The binder covers a patch of glutaredoxin where helices, strands and loops meet, with exposed hydrophobic side chains among acidic and basic ones. The binder is an antibody Fv with a heavy chain (HC) and a light chain (LC). Every structure and outcome here comes from a predictive model, with no binding measured.

Target sequence: MKENISNLVKSNKTFLFMKGNKTKPMCGFSAQVVSALNAINVNFESFNILEDSEMRQQVKEYSNWPTYPQLYHNGKFIGGCDIVMEMQESGDLAETLK

Starting binder: VH: EVQLQQSGPGLVKPSQTLSLTCAISGDSIKAPPASWNWIRQSPSRGLEWLGRTYYVSEWRNDYAVSVKSRITINPDTSKNQFSLQLNSVTPEDTAVYYCARWEYRSTDDDNYKYEAVWGQGTMVTVSS VL: QAVVTQPASVSGSPGQSITISCTGTSSDIIASRPMSWYQQHPGKAPKLIIYEDSKRPSGISYRFSGSKSGNTASLTISGLQAEDEANYYCSSRYAPHSFGGGTKVTVL

Co-folded model of the target and the binder:
Amino acid sequence: MKENISNLVKSNKTFLFMKGNKTKPMCGFSAQVVSALNAINVNFESFNILEDSEMRQQVKEYSNWPTYPQLYHNGKFIGGCDIVMEMQESGDLAETLK
Amino acid sequence: EVQLQQSGPGLVKPSQTLSLTCAISGDSIKAPPASWNWIRQSPSRGLEWLGRTYYVSEWRNDYAVSVKSRITINPDTSKNQFSLQLNSVTPEDTAVYYCARWEYRSTDDDNYKYEAVWGQGTMVTVSS
Amino acid sequence: QAVVTQPASVSGSPGQSITISCTGTSSDIIASRPMSWYQQHPGKAPKLIIYEDSKRPSGISYRFSGSKSGNTASLTISGLQAEDEANYYCSSRYAPHSFGGGTKVTVL
């Protein structure tokens, strides 16, 4: 499972573990991150952790991060909602996700 | 229980560097989702966030625009502490300085109750 | 200049409710950011009493409640008590964390 998570985040340039999917986010924090990514036209893939309780727990262990959403870029954990929103506010988000 | 203990001199001469240290007990400086912040308070400026350091895969820093050219915040994992250095101080830098542990979290899925922990405060006077 | 503004003072009698407002200097500052409230007694560090607009940390009395509507965040203290006499600050959660100028609460 952890190796599968590593492969998933490394095989997709930008990857988001979230509640819901890109067209129908199911919590406000996940919706804010999707909105921020769309605002800078970043192509990304996502996984709805509400559909897989085992994945939901294991991704927290993988990142050592206790919450969702979780944004990855080039296999590196970038942050959750607060960090993404702060990067959007500062104007750094597009550069970080190149 | 997380506790923050500040140390450093309370008097600094103009043009010198203000240096403070915040020691952490009850948590690791690398423990997510924490960020390690410096804030100051003066009658003329009120509460003013200065900057932070935090660990997410690597150490990152953010600094307030007003002090960005003069400030450095450094973590020290071996001592479980973080520091503030503010260069070229003037009397306008006179304030009570606080360190604080804040958390990055934005979730509703675990009934998680966020806490903020502040150090005791250090009065720093910049005067000749 | 402050990004958010608060009244300089608010007073109330013991047992009553008071509300402190915090308004963004432009129309969407507060609406787009999680807001926090801090209580500060003289000589002490600020203490977080509300985060994410309306949530209480562990150990904070239910007498403290927060809300947000549009570009205004509000802190309500119900059942006002003498120990509530302090300064109260609103703050935006996202860096570069703005603080309001503070509101002194006086218990009559």

Numbering runs sequentially along each chain. Binder residues carry HC or LC, and unprefixed residues are the target's. Each design is compared with the working design, the best so far.

Problem: HC Y54 in CDR-H2 rests on I83, while HC S106 in CDR-H3 touches F29 and hydrogen-bonds to D82. Do HC Y54F and HC S106N make the modelled binder stickier?

Solution: No, about equally sticky, so neither replacement is kept. The phenylalanine only grazes I83, while the asparagine meets F29, C81 and the D82 backbone. Small gains and losses may cancel.

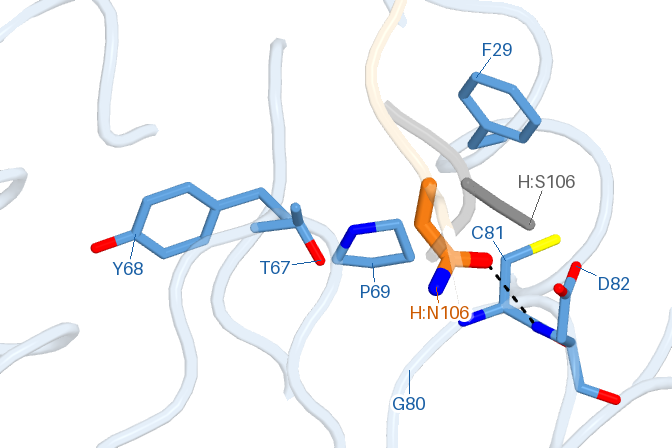
HC S106N near F29, C81 and D82, with the old side chain gray, the new one orange and target residues blue. In every panel, a dashed line is a polar contact in that particular model; some don't hold up in repeat predictions, and the text doesn't count them.

Problem: HC P32 in CDR-H1 touches N64 and W65. HC Y104 in CDR-H3 lies against W65, D82 and I83 and hydrogen-bonds to E86. Say whether HC P32T with HC Y104K raises predicted binding.

Solution: It doesn't; it lowers it. The threonine keeps both neighbours, but the lysine finds no lasting partner and the binder settles differently. A flexible, charged chain probably substitutes poorly for a ring between hydrophobic residues.

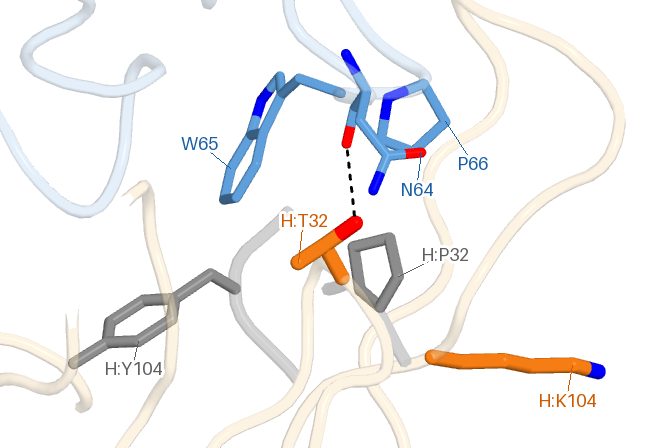
HC Y104K and HC P32T, with N64, W65 and P66.

Problem: LC Y94 in CDR-L3 contacts D82, M85 and E86, while LC S32 has no regular partner. What consequence do LC Y94D, LC S32F, HC Y104R and HC S106N have for binding?

Solution: Predicted binding becomes much weaker, and the model cannot place the binder reliably. Losing both tyrosine rings and putting aspartate near acidic D82 and E86 are plausible causes.

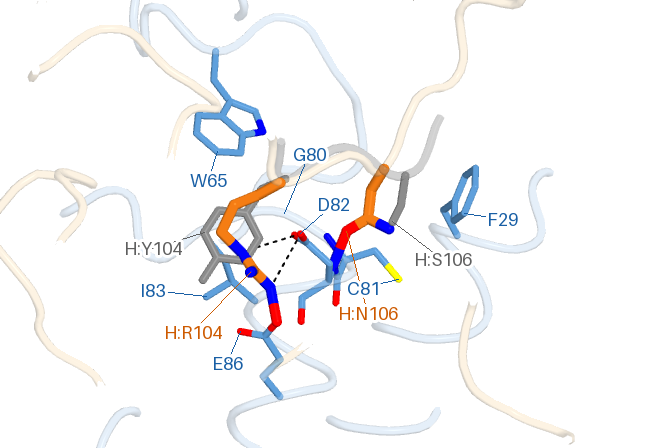
HC S106N and HC Y104R, with F29, W65, D82 and I83.

Problem: HC E58 forms a salt bridge with K76, as HC D108 does with K19, and the HC R105 backbone bonds to D82. Can you tell whether binding gets worse or better with HC E58Y, HC R105H, HC S106A and HC D108I?

Solution: Much worse, the model predicts, with no dependable arrangement to inspect. Removing acidic partners of the target's lysines may contribute, though no replacement can be singled out.

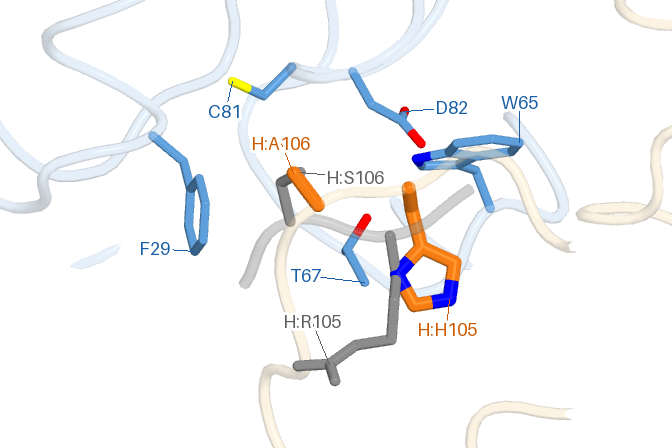
HC S106A and HC R105H, with F29, T67 and D82.

Problem: HC S57 in CDR-H2 brushes F77, and HC Y104 spans W65 and I83. Are HC S57G and HC Y104R expected to increase affinity?

Solution: No; a decrease is expected. The glycine loses touch, the arginine only skims D82, and HC T107 leaves T67. Opposite charge apparently does not make up for the ring's packing.

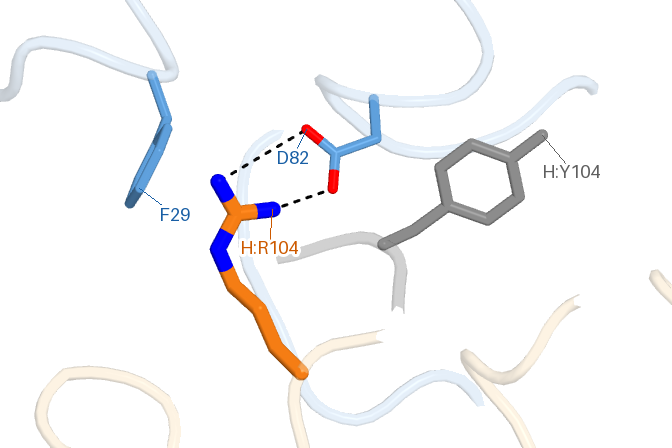
HC Y104R, with F29 and D82.

Problem: HC R60 in CDR-H2 hydrogen-bonds to the backbone of F77 and I78. HC D109 in CDR-H3 pairs with K19, R56 and K60. Do HC R60F, HC D109Q, HC P32D and HC S106I make the binder stickier?

Solution: No, far less sticky in the prediction, and its placement is uncertain. Phenylalanine cannot supply arginine's hydrogen bonds, and glutamine lacks the charge that suits the basic cluster; either could matter.

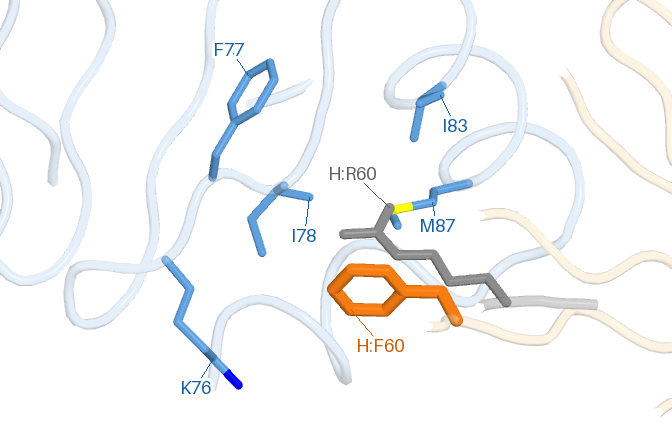
HC R60F, with F77, I78 and M87.

Problem: LC R93 in CDR-L3 forms a salt bridge with D82. Say whether LC R93G raises binding.

Solution: It doesn't; predicted binding is flat, and the arginine stays. Glycine gives up the bridge, and HC D109 also loses K60. These pairs seem dispensable, perhaps because water competes well for surface charges.

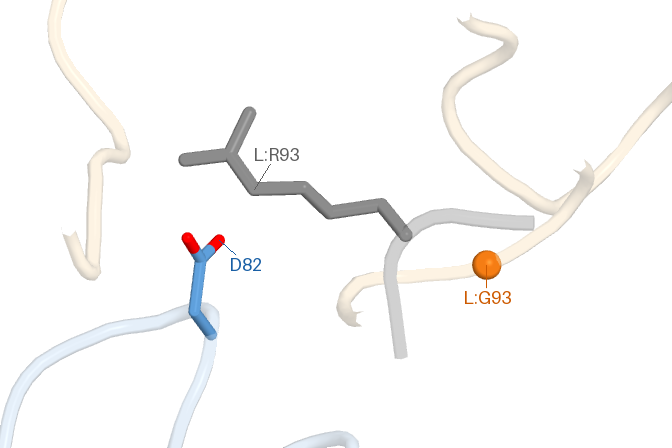
LC R93G, with D82.

Problem: In CDR-H3, HC Y104 covers W65 and I83, HC R105 bonds to D82, and HC D109 faces the basic cluster. What consequence do HC Y104R, HC R105K, HC D109Y and LC S32L have?

Solution: Computed binding becomes much weaker, with no trustworthy geometry. The loop loses both its ring at HC 104 and an acid, which may spoil packing and charge matching together.

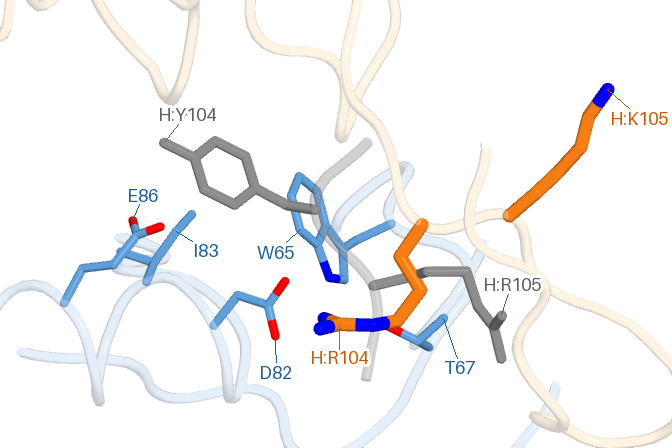
HC Y104R and HC R105K, with W65, D82 and I83.

Problem: HC S57 and HC R60 both face the strand containing F77, the serine loosely and the arginine through hydrogen bonds. Does binding get worse or better with HC S57Q and HC R60I?

Solution: Worse, by prediction. The glutamine gains a bond to the F77 backbone, but the isoleucine reaches nothing consistently. The strand's exposed backbone probably favors a long hydrogen-bond donor at HC 60.

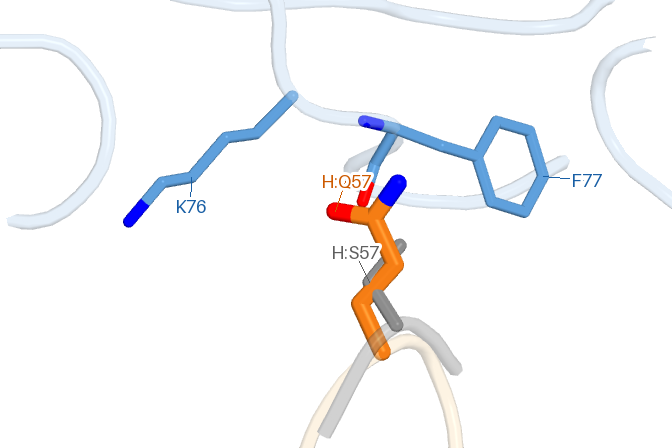
HC S57Q, with K76 and F77.

Problem: HC Y54 and HC Y104 both contact I83, and LC E52 in CDR-L2 grazes F29. Are HC Y54W, HC Y104N, LC S32M and LC E52S expected to increase affinity?

Solution: No; a decrease is expected. The tryptophan retains I83, and neither LC replacement engages the target. The asparagine only brushes W65, D82 and E86, suggesting it is too small to fill the ring's place.

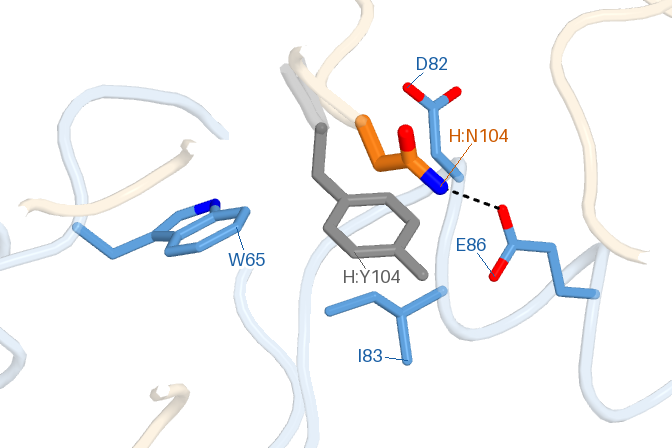
HC Y104N, with W65, D82, I83 and E86.

Problem: LC Y94 lies along the helix bearing D82, M85 and E86. Does LC Y94L make the binder stickier?

Solution: No, about equally sticky in the model, so the tyrosine stays. Leucine keeps D82 and E86 but loses M85. This position apparently does not require an aromatic ring.

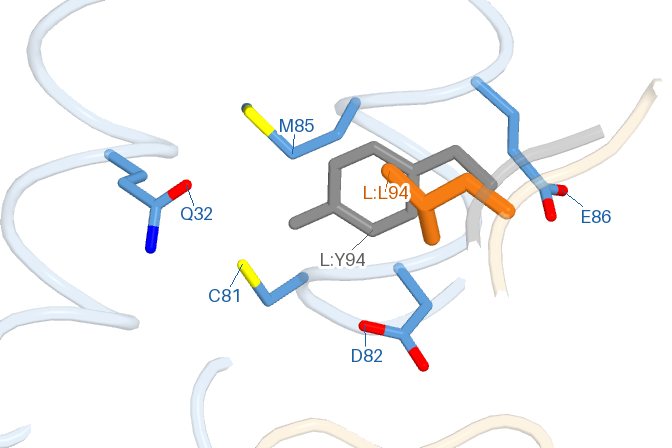
LC Y94L, with D82, M85 and E86.

Problem: LC A95 sits against E86, HC R60 bonds to the strand, and HC Y104 and HC S106 both touch D82. Say whether LC A95G, HC R60K, HC Y104R and HC S106D raise binding.

Solution: They don't; they lower predicted binding sharply. The arginine bridges to D82 and E86 but misses W65. The lysine loses the backbone bonds, the aspartate keeps only F29, and the glycine makes faint contact. New salt bridges seem unable to offset these losses.

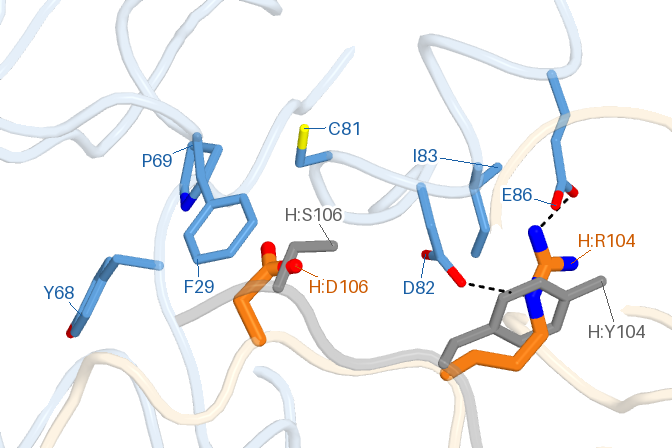
HC Y104R and HC S106D, with F29, D82 and E86.

Problem: HC R105 bonds to D82 through its backbone rather than its charged tip. What consequence does HC R105Q have for binding?

Solution: Predicted binding becomes stronger, and this is the new working design. Glutamine nestles against T67 and hydrogen-bonds to the Y68 backbone, although HC R60 lets go of F77. A shorter, neutral side chain likely fits this loop better.

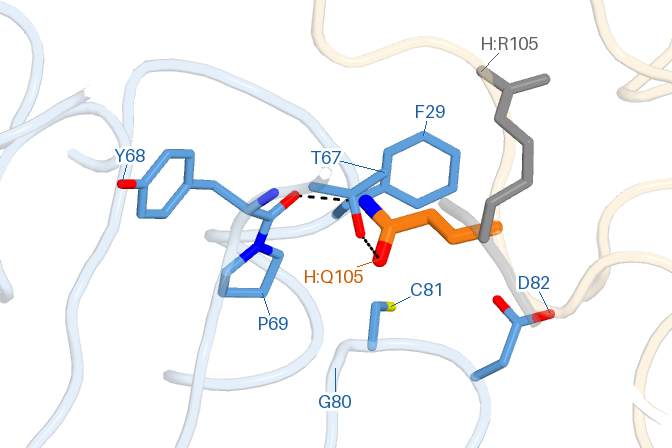
HC R105Q, with T67, Y68 and D82.

Problem: HC S106 now only grazes F29 and T67, while LC Y94 adds a hydrogen bond to Q32 to its helix contacts. Does binding get worse or better with HC S106E and LC Y94R?

Solution: Worse, according to the model. The glutamate pairs with K19, R56 and K60, and the arginine with D82 and E89. But the binder moves, and HC Y104 leaves W65 and I83, which may cost more than those bridges bring.

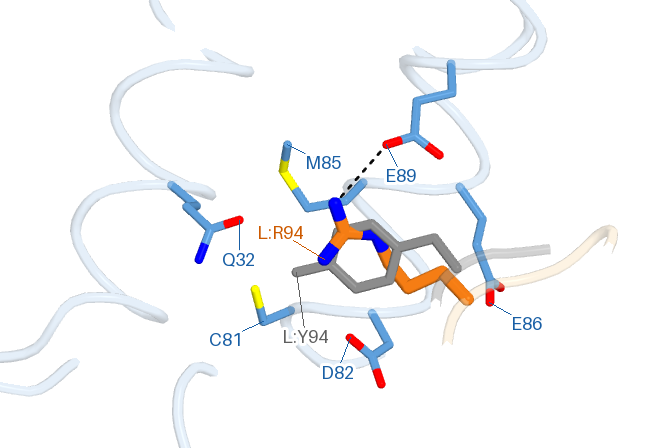
LC Y94R, with D82, M85, E86 and E89.

Problem: HC Y104 contacts W65, D82 and I83, and LC E52 now rests on F29. Are HC Y104H and LC E52H expected to increase affinity?

Solution: Yes, an increase is expected, and both join the working design. HC H104 keeps W65 and I83, while LC H52 has no stable contact. HC Q105 gains W65, and HC S106 closes on F29 and D82. A smaller ring may let the loop seat better, though neither replacement is tested alone.

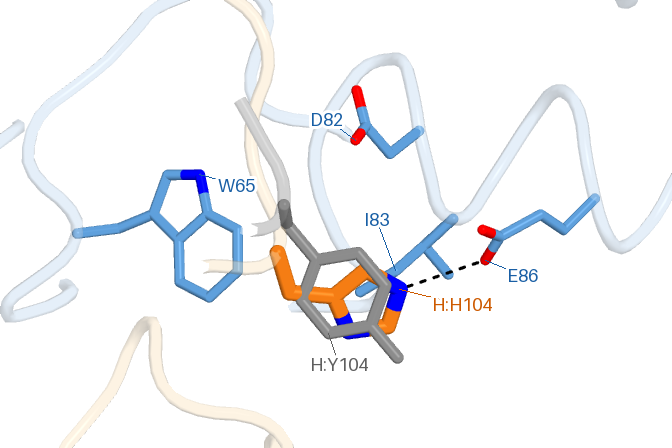
HC Y104H, with W65, D82 and I83.

Problem: HC H104 sits between W65 and I83. Does HC H104G make the binder stickier?

Solution: No, far less sticky by prediction, so histidine stays. Glycine merely brushes D82, and neighbouring loop contacts with K76, F77 and P66 disappear. This lone replacement is the clearest evidence that the ring supports the interface.

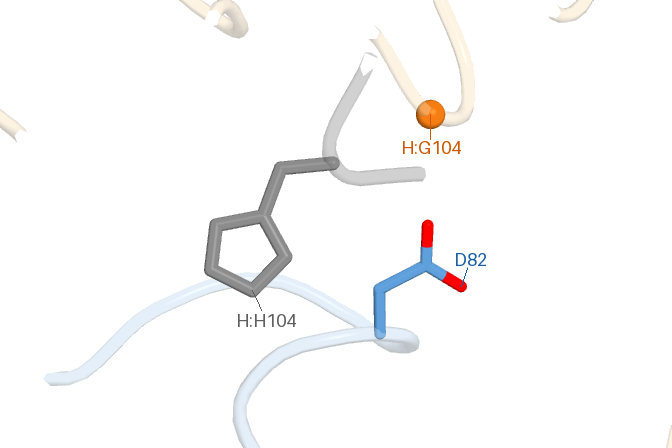
HC H104G, with D82.

Problem: HC P33 in CDR-H1 touches W65 and P66, and HC Y112 in CDR-H3 touches P66. HC S106 meets F29 and D82, and LC Y94 meets Q32 and the helix. Say whether HC P33F, HC Y112K, HC S106E and LC Y94R raise binding.

Solution: They do in the prediction, and all are kept. The phenylalanine extends to T67, the lysine retains P66, the arginine holds Q32, M85 and E86, and the glutamate makes only light contact. HC S106E with LC Y94R fared worse earlier, so context matters. Broader packing by HC F33 may help, but its share cannot be separated.

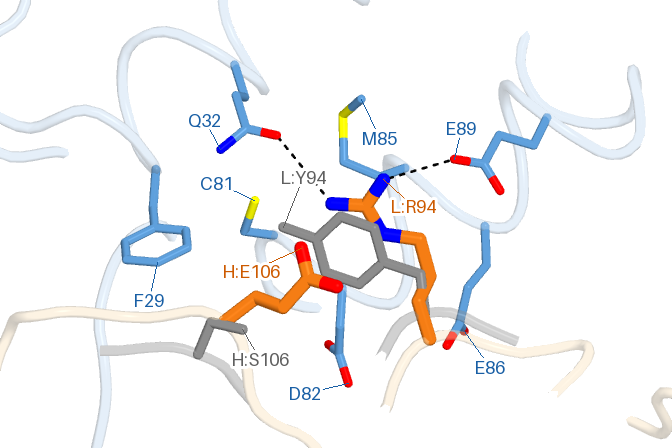
LC Y94R and HC S106E, with F29, Q32, M85 and E86.

This last design is the best overall, with a confidently modelled interface and predicted binding far above the start. It carries HC P33F, HC Y104H, HC R105Q, HC S106E, HC Y112K, LC E52H and LC Y94R.

Final binder: VH: EVQLQQSGPGLVKPSQTLSLTCAISGDSIKAPFASWNWIRQSPSRGLEWLGRTYYVSEWRNDYAVSVKSRITINPDTSKNQFSLQLNSVTPEDTAVYYCARWEHQETDDDNKKYEAVWGQGTMVTVSS VL: QAVVTQPASVSGSPGQSITISCTGTSSDIIASRPMSWYQQHPGKAPKLIIYHDSKRPSGISYRFSGSKSGNTASLTISGLQAEDEANYYCSSRRAPHSFGGGTKVTVL

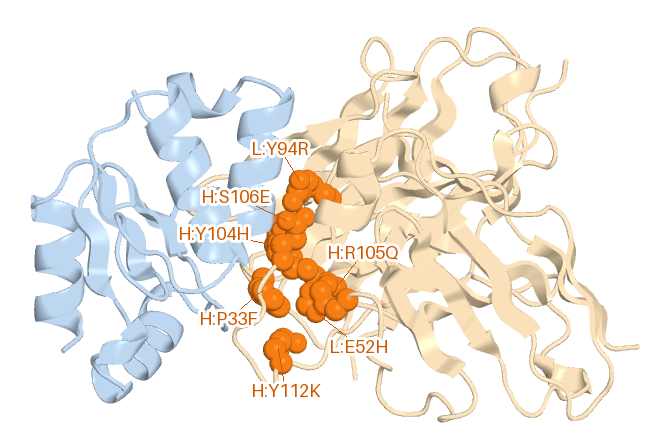
The final complex, with the target pale blue, the binder pale orange and changed side chains as orange spheres.

The predictions favor a ring at HC 104, histidine or tyrosine, against W65 and I83. Around it, the best design lays HC F33 over W65, P66 and T67, places HC Y54 on I83, and uses neutral glutamine at HC 105. HC R60 donates a hydrogen bond to the strand backbone, and every design replacing it fares worse, though always alongside other changes.

Charges complete the fit: HC D108 and HC D109 face K19 and R56, while HC R52 and LC R33 meet E86 and E89. LC 93 can lose its side chain, and LC 94 accepts several bulky ones. The predictions argue against glycine, asparagine, lysine or arginine at HC 104, against stripping the CDR-H3 aspartates, and against gaining salt bridges at the expense of packing against W65 and I83.